Q: How does an antibody grip a site where exposed hydrophobic side chains and loop backbone lie among charged residues? The target is an ANTAR domain-containing protein from Mycolicibacterium iranicum.

Its sequence: MYSVSHPDPLVRRNIDIAIGIIVGRRRCSEDQAFREIASVAHKTGCPLGETADALIAFARVDQPHARCADRTWADLF

The starting antibody Fv: VH: QVQLQQPGTDLVKPGASVKLSCKASGYTFTDFAMHWVKQRPGQGLEWIGNIEPFLAFVNQNEKFKNKATLTVDKSSSTAYMHLSSLTSEDSAVYYCAINYYKTTYWGQGTTLTVSS VL: DIVMTQSQKFMSTSVGDRVSVTCKASQNVRKFVAWYQQKPGQSPKALIYSATSRASGVPDRFTGSGSGTDFTLTISDVQSEDLTEYFCEQLDELPDTFGGGTKLEIK

Computed backbone of the complex, before any changes:
């Protein structure tokens, strides 16, 4: 009940990490990075948090995982 | 079970404004962007825009930038679309929708009639 | 804006037939195309996402194919409830855009 209407703090943290990965890779603004994450979520139907998690996992290893959005990130990066 | 609840009809006068609602349930509201789509009678579908509720981040079709304003209320899991300066060309069915994993959920649509 | 063209506004078919509805994008949209069914008085229902993947709960007789600019929805063993309208949508680049629709009617 306490956080029903608010995002999970760990979800927020991971979205911010994913933004940082894109900012570092593409040298774009934080808003542009967030738009890219949202765009991948839109295209795949994956939740925003899982989409961010997929990018973080992709950035740690060369091979895509079988997660929601993993293949899309591999195609876009 | 995912549900998107919209009022069935709304009747308004030309020149007025209306605020259409889409109440979401059965999923984490901040995880999925809410899309709004217009359908005039006997015609196809036209994407108005979406709002990502996590940051209230709006992407809008330029065609509607002076017509529609998208907002959310996270505490009630409700998305809103404000339509201004209504004319007969705004008479349509307005849908909210989310892309949810392997499918798309649509509201039942609100039929907006702009009539003198 | 990316234009999605469904060149056939109407198509005649019979129950039991195989019919293909086509959609052409004005530029490469990769695989980011969805197909919807819409019956009169109802909201759209998802059939296909990512050009070729069947949406949850959709019968096997609906298949999607194509990538890039040319996309096809094929309905095998057409049923009477399939005689309605079909739309494509591209999701590659905002704004999302829809095809004009194709109505399947009885031959």
């Amino acid at each position: 009940m306490y956080s029903v209407s608010h995002p999970d703090p760990l979800v927020r943290r991971n979205i911010d990490i994913a933004i940082g990965i894109i900012v570092g890779r593409r040298r774009c603004s934080e808003d542009q990075a967030f738009r890219e994450i949202a765009s991948v979520a839109h295209k795949t139907g994956c939740p925003l948090g899982e989409t961010a998690d997929a990018l973080i996992a992709f950035a740690r290893v060369d091979q895509p995982h079988a997660r929601c959005a993993d293949r899309t990130w591999a195609d876009l990066f | 079970q995912v549900q998107l609840q919209q009022p069935g009809t709304d009747l308004v006068k030309p020149g007025a404004s209306v605020k259409l609602s889409c109440k979401a349930s059965g999923y984490t509201f901040t995880d999925f962007a809410m899309h709004w789509v217009k359908q005039r009678p006997g015609q196809g579908l036209e994407w108005i825009g979406n709002i990502e509720p996590f940051l209230a981040f709006v992407n809008q079709n330029e065609k509607f930038k002076n017509k529609a304003t998208l907002t959310v209320d996270k505490s009630s899991s409700t998305a809103y679309m404000h339509l201004s300066s209504l004319t007969s060309e705004d008479s349509a069915v307005y849908y909210c929708a989310i892309n949810y994993y392997k499918t798309t959920y649509w509201g039942q649509g609100t039929t907006l009639t702009v009539s003198s | 804006d990316i234009v999605m063209t469904q060149s056939q506004k109407f198509m005649s078919t019979s129950v039991g037939d195989r019919v293909s509805v086509t959609c052409k994008a004005s530029q490469n949209v990769r695989k980011f195309v969805a197909w919807y069914q819409q019956k009169p008085g109802q909201s759209p229902k998802a059939l296909i996402y990512s050009a070729t993947s069947r949406a949850s709960g959709v019968p096997d007789r609906f298949t999607g194919s194509g990538s890039g600019t040319d996309f096809t929805l094929t309905i095998s063993d057409v049923q009477s409830e399939d005689l309605t309208e079909y739309f494509c949508e591209q999701l590659d680049e905002l704004p999302d855009t829809f095809g004009g629709g194709t109505k399947l009617e009885i031959k």

A: It has to cover the greasy surface while giving buried polar groups partners to replace water. All structures and binding effects here are computed, not measured. Numbering runs sequentially along each chain.

Q: What would you anticipate from arginine in place of heavy-chain Phe32, which rests against target Pro47?

A: A large predicted decline, with no reliable binding arrangement. Proline stacks well against aromatic rings, and a flexible, charged side chain is probably a poor substitute.

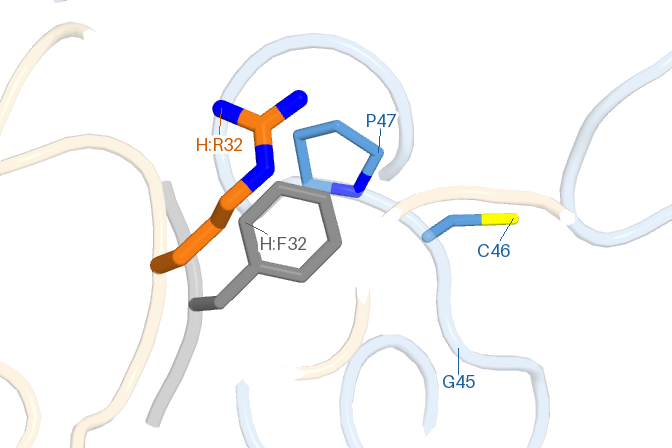
Arginine (orange) in place of heavy-chain Phe32 (gray), with target Gly45, Cys46 and Pro47 (blue). These views use one predicted model apiece and draw its polar contacts as dashes; the text follows the consensus of the predictions, so the two can differ.

Q: Heavy-chain Lys102 has no consistent target contact. Is glycine in its place harmful or helpful?

A: Helpful, the predictions say, and this variant becomes the incumbent, the design to beat. Glycine grazes target Thr44 and Gly45, while heavy-chain Asn99 settles against Gly45 and loses its hydrogen bond to the target's His42 side chain. Removing bulk may let the loops fit closer.

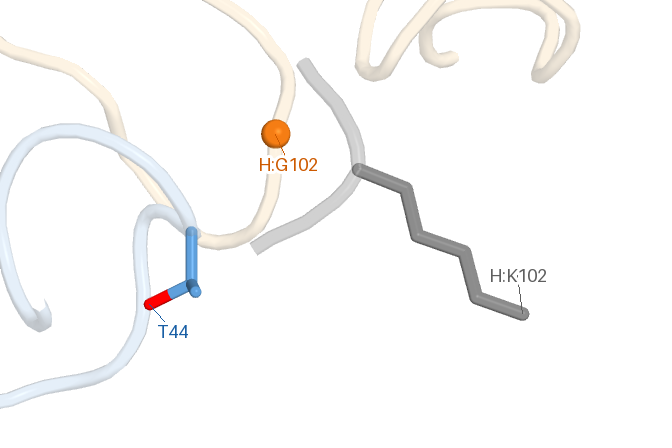
Glycine in place of heavy-chain Lys102, with target Thr44.

Q: I only have budget for improvements. Do arginine in place of heavy-chain His35 and leucine in place of heavy-chain Phe54 qualify together? The histidine touches and hydrogen-bonds to target His42; the phenylalanine contacts target Pro7, Arg12, Ile15 and Leu48.

A: They qualify; predicted binding rises, and both join the incumbent. Arginine lies against His42 without the hydrogen bond, and leucine keeps Pro7 and Leu48. These contacts don't explain the gain, and neither mutation can be credited alone.

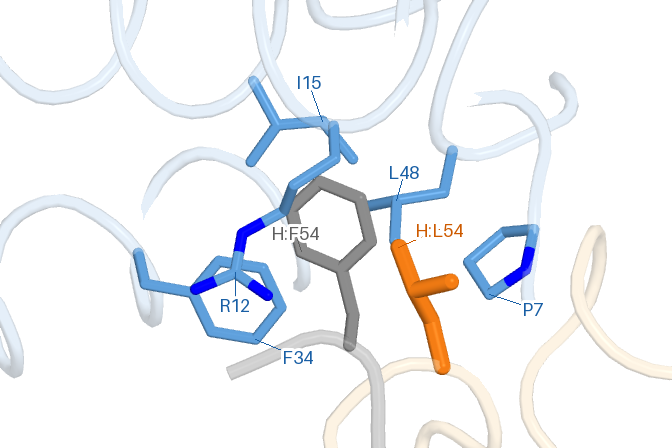
Leucine in place of heavy-chain Phe54, with target Pro7, Arg12, Ile15 and Leu48.

Q: Take asparagine, valine and leucine in place of heavy-chain Asp31, Asn50 and Gly102, plus isoleucine in place of light-chain Leu91. On the target, Asp31 holds Pro47 and Leu48's backbone, Asn50 brushes His42, Gly102 grazes Thr44 and Gly45, and Leu91 meets Lys43. Does binding weaken or strengthen?

A: It weakens greatly in prediction. Asparagine and isoleucine preserve their contacts, but valine and leucine make no lasting ones, and heavy-chain Asn99 leaves target Gly45. Bulk at heavy-chain 102 may contribute, although nothing isolates it here.

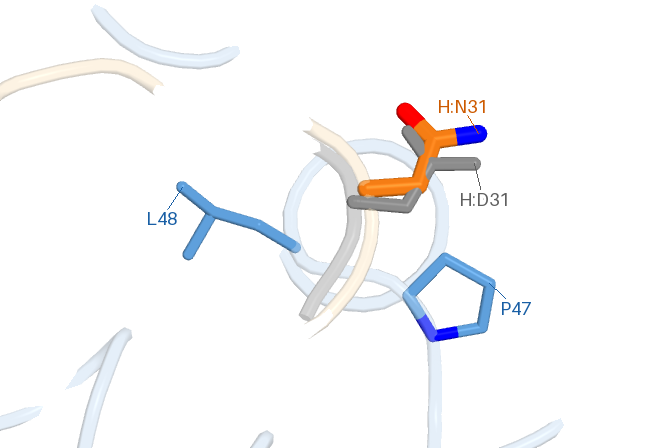
Asparagine in place of heavy-chain Asp31, with target Pro47 and Leu48.

Q: Heavy-chain Asn99 hydrogen-bonds to the target's His42 backbone and touches Gly45. What would you expect from lysine in its place?

A: A decline in computed binding. Lysine lies along target Thr44 and Gly45 without that hydrogen bond, and light-chain Leu91 leaves target Lys43. The short amide probably fits this backbone better.

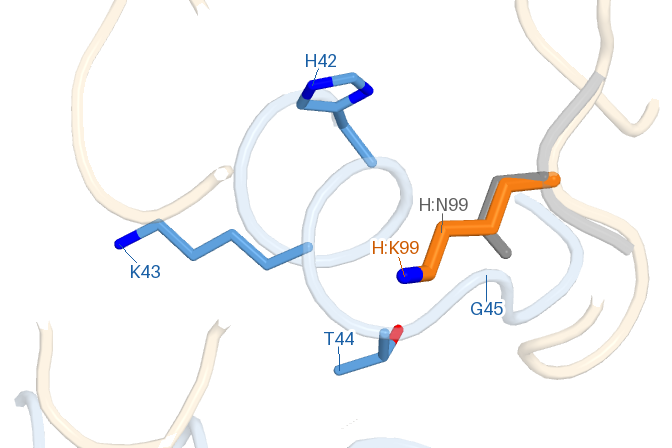
Lysine in place of heavy-chain Asn99, with target His42 through Gly45.

Q: Are phenylalanine and tyrosine in place of light-chain Leu91 and Asp96 harmful or helpful? The leucine leans on target Lys43; the aspartate touches and hydrogen-bonds to target His42.

A: Harmful, as modelled. Both rings contact His42, and phenylalanine also engages Lys43. However, the aspartate's hydrogen bond disappears, as does the salt bridge from light-chain Asp92 to Lys43. The new contacts apparently cannot repay those losses.

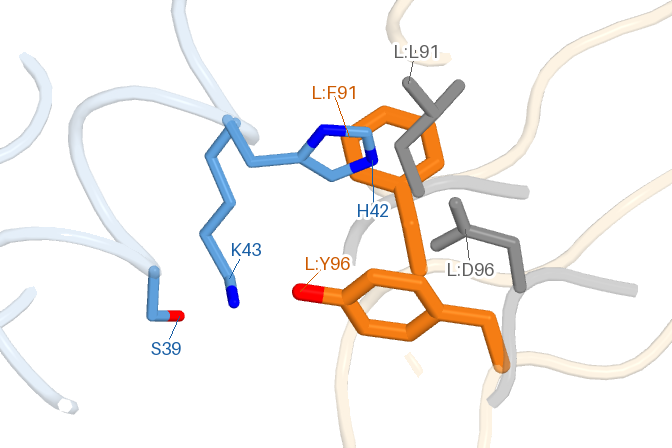
Phenylalanine and tyrosine in place of light-chain Leu91 and Asp96, with target Ser39, His42 and Lys43.

Q: Light-chain Arg30 sits near target Lys43, another positive charge. Does glycine's polar cousin glutamine, in place of that arginine, merit my budget?

A: It doesn't; predicted binding is flat, so the incumbent stands. Glutamine skims Lys43 without the repulsion, and heavy-chain Asn50 gains a hydrogen bond to target His42, but light-chain Asp92 loses its backbone hydrogen bond to Lys43. These effects may cancel.

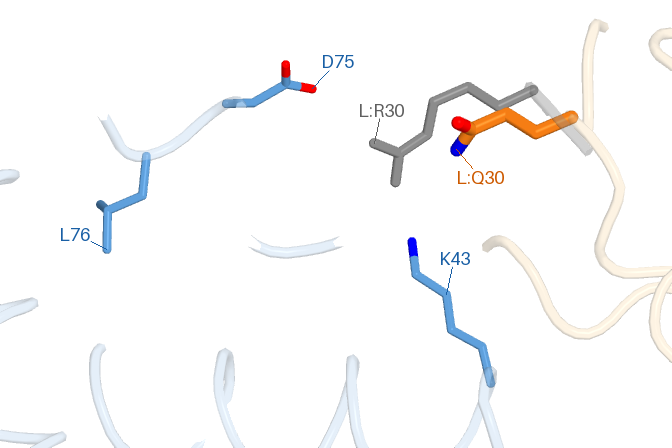
Glutamine in place of light-chain Arg30, with target Lys43, Asp75 and Leu76.

Q: Does threonine in place of heavy-chain Pro53, which has no regular target partner, weaken or strengthen binding?

A: Neither; it is predicted to hold steady, and proline stays. Threonine also finds no partner, which may explain the tolerance, although heavy-chain Asn50 again bonds to target His42.

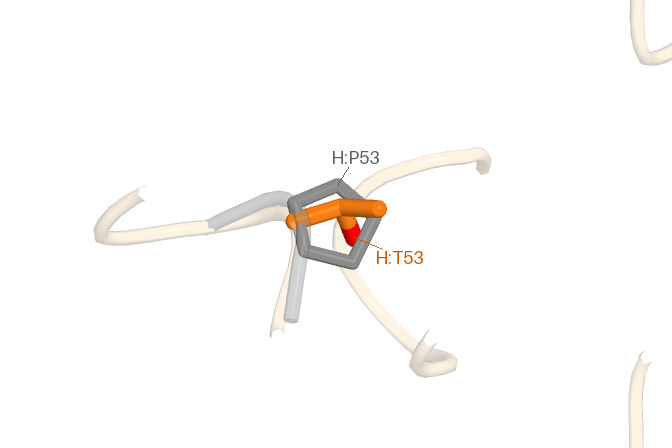
Threonine in place of heavy-chain Pro53, with no target residue close enough to show.

Q: What do you anticipate from histidine, glutamate and lysine in place of heavy-chain Arg35, Asn99 and Gly102, with aspartate in place of light-chain Arg30? The existing residues line the target from His42 to Gly45.

A: A steep predicted decline, leaving no trustworthy complex to inspect. This variant reverses the favorable glycine mutation and puts a charge where an amide meets target backbone. Either could hurt, as could the other mutations.

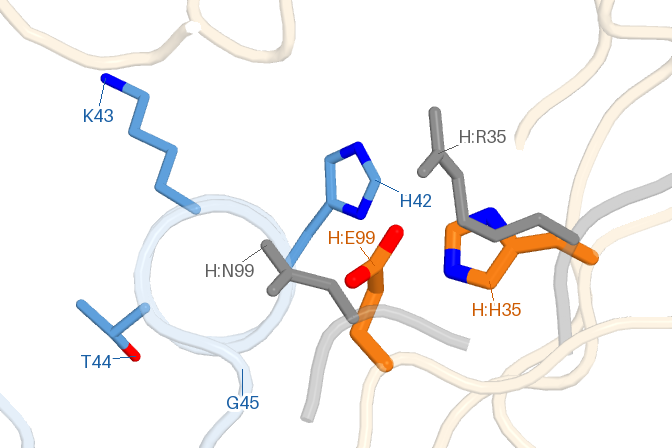
Glutamate and histidine in place of heavy-chain Asn99 and Arg35, with target His42 through Gly45.

Q: Consider tyrosine, leucine and asparagine in place of heavy-chain Arg35, Tyr101 and Gly102, with phenylalanine in place of light-chain Arg30. Tyr101 covers target Pro47 and hydrogen-bonds to target Glu50 and Gly45's backbone; the others border that same His42 stretch. Harmful or helpful?

A: Very harmful, by prediction. Leucine keeps only the backbone bond, and asparagine has no stable contact. The new tyrosine meets target His42, and phenylalanine reaches target Arg71. Losing Tyr101's ring and hydroxyl is one plausible cause.

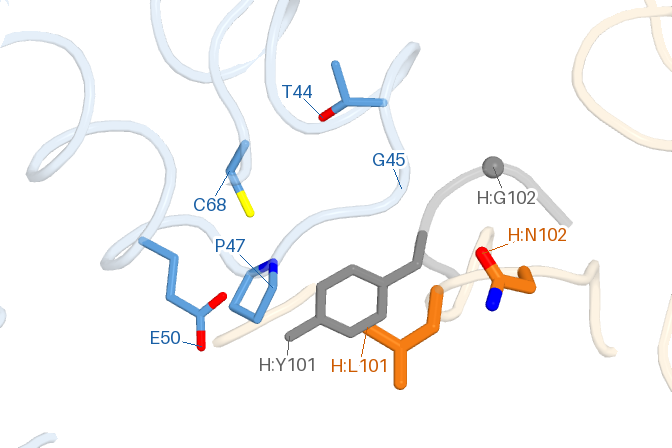
Leucine and asparagine in place of heavy-chain Tyr101 and Gly102, with target Thr44, Gly45, Pro47 and Glu50.

Q: Light-chain Phe32 lies against target Lys43. Does arginine in its place qualify for the budget?

A: No; computed binding falls sharply. Arginine forms a salt bridge with target Asp70 but brings positive charge against Lys43, which loses its contact with light-chain Leu91 and its backbone hydrogen bond with light-chain Asp92. A neutral ring probably suits the lysine's hydrocarbon stem better.

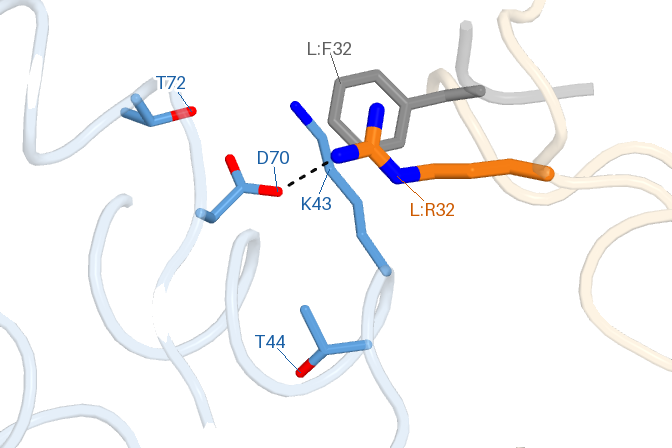
Arginine in place of light-chain Phe32, with target Lys43, Thr44, Asp70 and Thr72.

Q: Do aspartate, methionine, leucine and proline in place of heavy-chain Glu52, Leu55, Phe57 and Tyr101 weaken or strengthen binding? The first three surround target Phe34, while Tyr101 holds target Gly45, Pro47 and Glu50.

A: They weaken modelled binding severely. The Phe34 contacts survive, but proline only brushes Gly45 and Pro47. It lacks both a backbone amide hydrogen and a hydroxyl, so the loss of tyrosine's hydrogen bonds is a likely contributor.

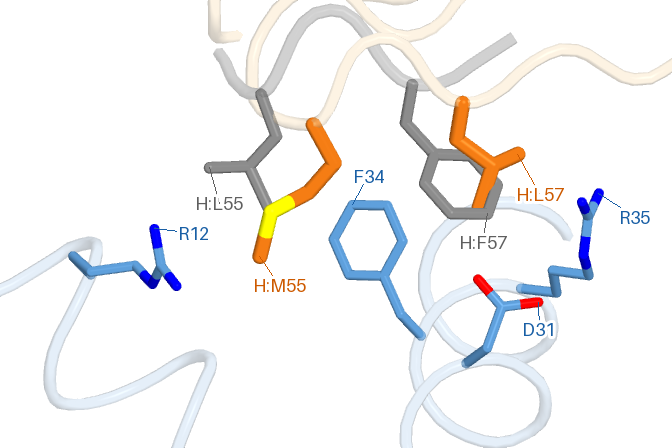
Leucine and methionine in place of heavy-chain Phe57 and Leu55, with target Arg12, Asp31, Phe34 and Arg35.

Q: What would you expect from tyrosine in place of heavy-chain Phe57, which rests on target Phe34 and Arg35?

A: Essentially no predicted change, so phenylalanine stays. Tyrosine contacts target Asp31 and Phe34 and hydrogen-bonds to target Arg35, while heavy-chain Asn59 loses its bond to that arginine. It looks like an even trade.

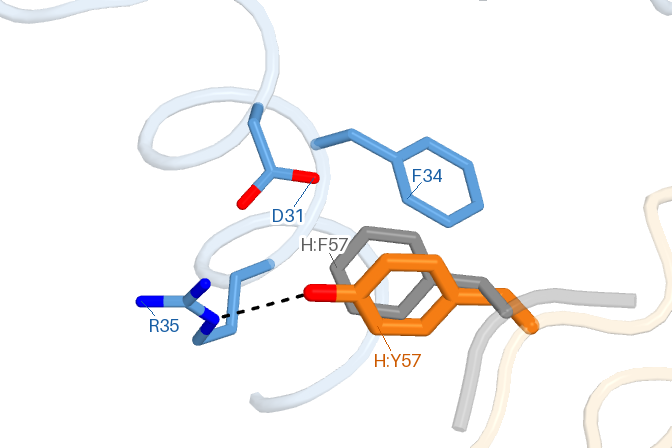
Tyrosine in place of heavy-chain Phe57, with target Asp31, Phe34 and Arg35.

Q: Are tryptophan, serine and phenylalanine in place of heavy-chain Asp31, Asn50 and Leu55, with leucine in place of light-chain Asp96, harmful or helpful? On the target, Asp31 holds Pro47 and Leu48, Leu55 meets Phe34, and Asn50 skims His42, to which Asp96 hydrogen-bonds.

A: The prediction is severe harm. Tryptophan and serine keep the old contacts, and phenylalanine adds target Arg12 and Ile15, but leucine touches His42 without a hydrogen bond. That loss may matter, as in the earlier variant lacking Asp96, though neither isolates it.

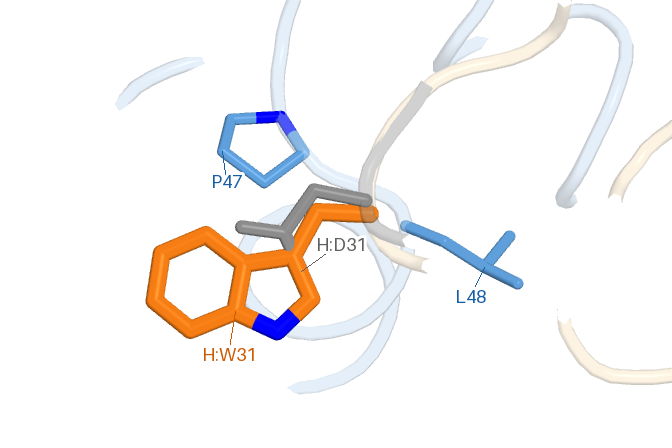
Tryptophan in place of heavy-chain Asp31, with target Pro47 and Leu48.

Q: Should my budget cover valine, threonine and tyrosine in place of heavy-chain Glu52, Pro53 and Leu55, plus glutamine in place of light-chain Arg30? On the target, Glu52 touches Phe34 and Ala38, Leu55 touches Phe34, Arg30 neighbors Lys43, and Pro53 has no partner.

A: Yes; predicted binding goes up, making this the incumbent. Tyrosine spans target Ile15, Phe34 and Leu48, valine lightly touches that patch, glutamine skims Lys43, and threonine stays clear. Heavy-chain Gly102 gains a backbone hydrogen bond with target Thr44, while light-chain Asp92 loses its own to Lys43. Threonine and glutamine are each neutral alone, so the gain plausibly comes from covering the hydrophobic patch and removing a charge beside it.

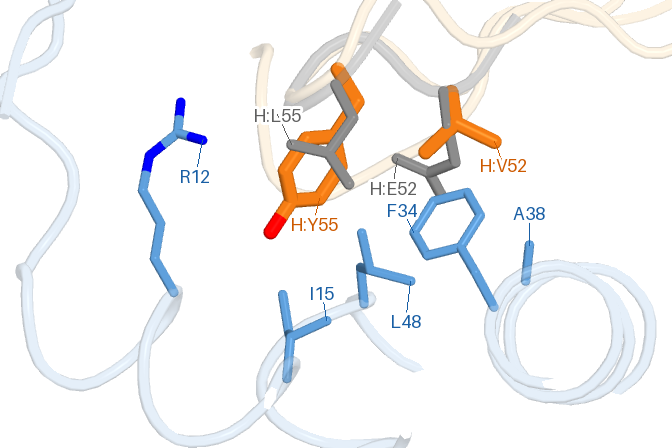
Tyrosine and valine in place of heavy-chain Leu55 and Glu52, with target Ile15, Phe34, Ala38 and Leu48.

Q: Which design is best overall?

A: That incumbent, predicted to bind far better than the start, with a confidently modelled interface. It carries the new heavy-chain Arg35, Val52, Thr53, Leu54, Tyr55 and Gly102, and light-chain Gln30.

Its sequence: VH: QVQLQQPGTDLVKPGASVKLSCKASGYTFTDFAMRWVKQRPGQGLEWIGNIVTLYAFVNQNEKFKNKATLTVDKSSSTAYMHLSSLTSEDSAVYYCAINYYGTTYWGQGTTLTVSS VL: DIVMTQSQKFMSTSVGDRVSVTCKASQNVQKFVAWYQQKPGQSPKALIYSATSRASGVPDRFTGSGSGTDFTLTISDVQSEDLTEYFCEQLDELPDTFGGGTKLEIK

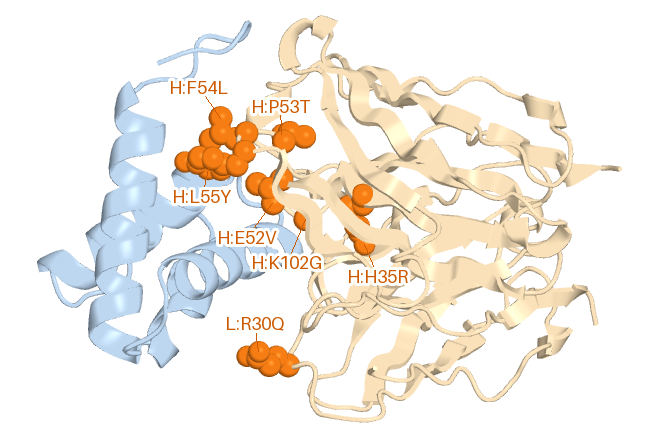
The final complex, with the target pale blue, the binder pale orange and the mutated side chains as orange spheres.

Q: So what does this target want from a binder?

A: The predictions favor aromatic rings at heavy-chain 32 and 101 around target Pro47. They also favor hydrogen bonds to the nearby target backbone, from heavy-chain Asn99 and the backbones of heavy-chain 31, 101 and 102, with glycine preferred at 102. The target's patch of Ile15, Phe34 and Leu48 appears to suit uncharged, largely hydrophobic residues at heavy-chain 52, 54, 55 and 57. Target His42 and Lys43 pair with light-chain Asp96 and Asp92, supported by heavy-chain Arg35 and light-chain Phe32 and Leu91.

The predictions argue against arginine at position 32 of either chain and lysine at heavy-chain 99. Less certainly, because those mutations come in groups, they discourage replacing heavy-chain Tyr101 or trading the hydrogen bond of light-chain Asp96 for extra bulk.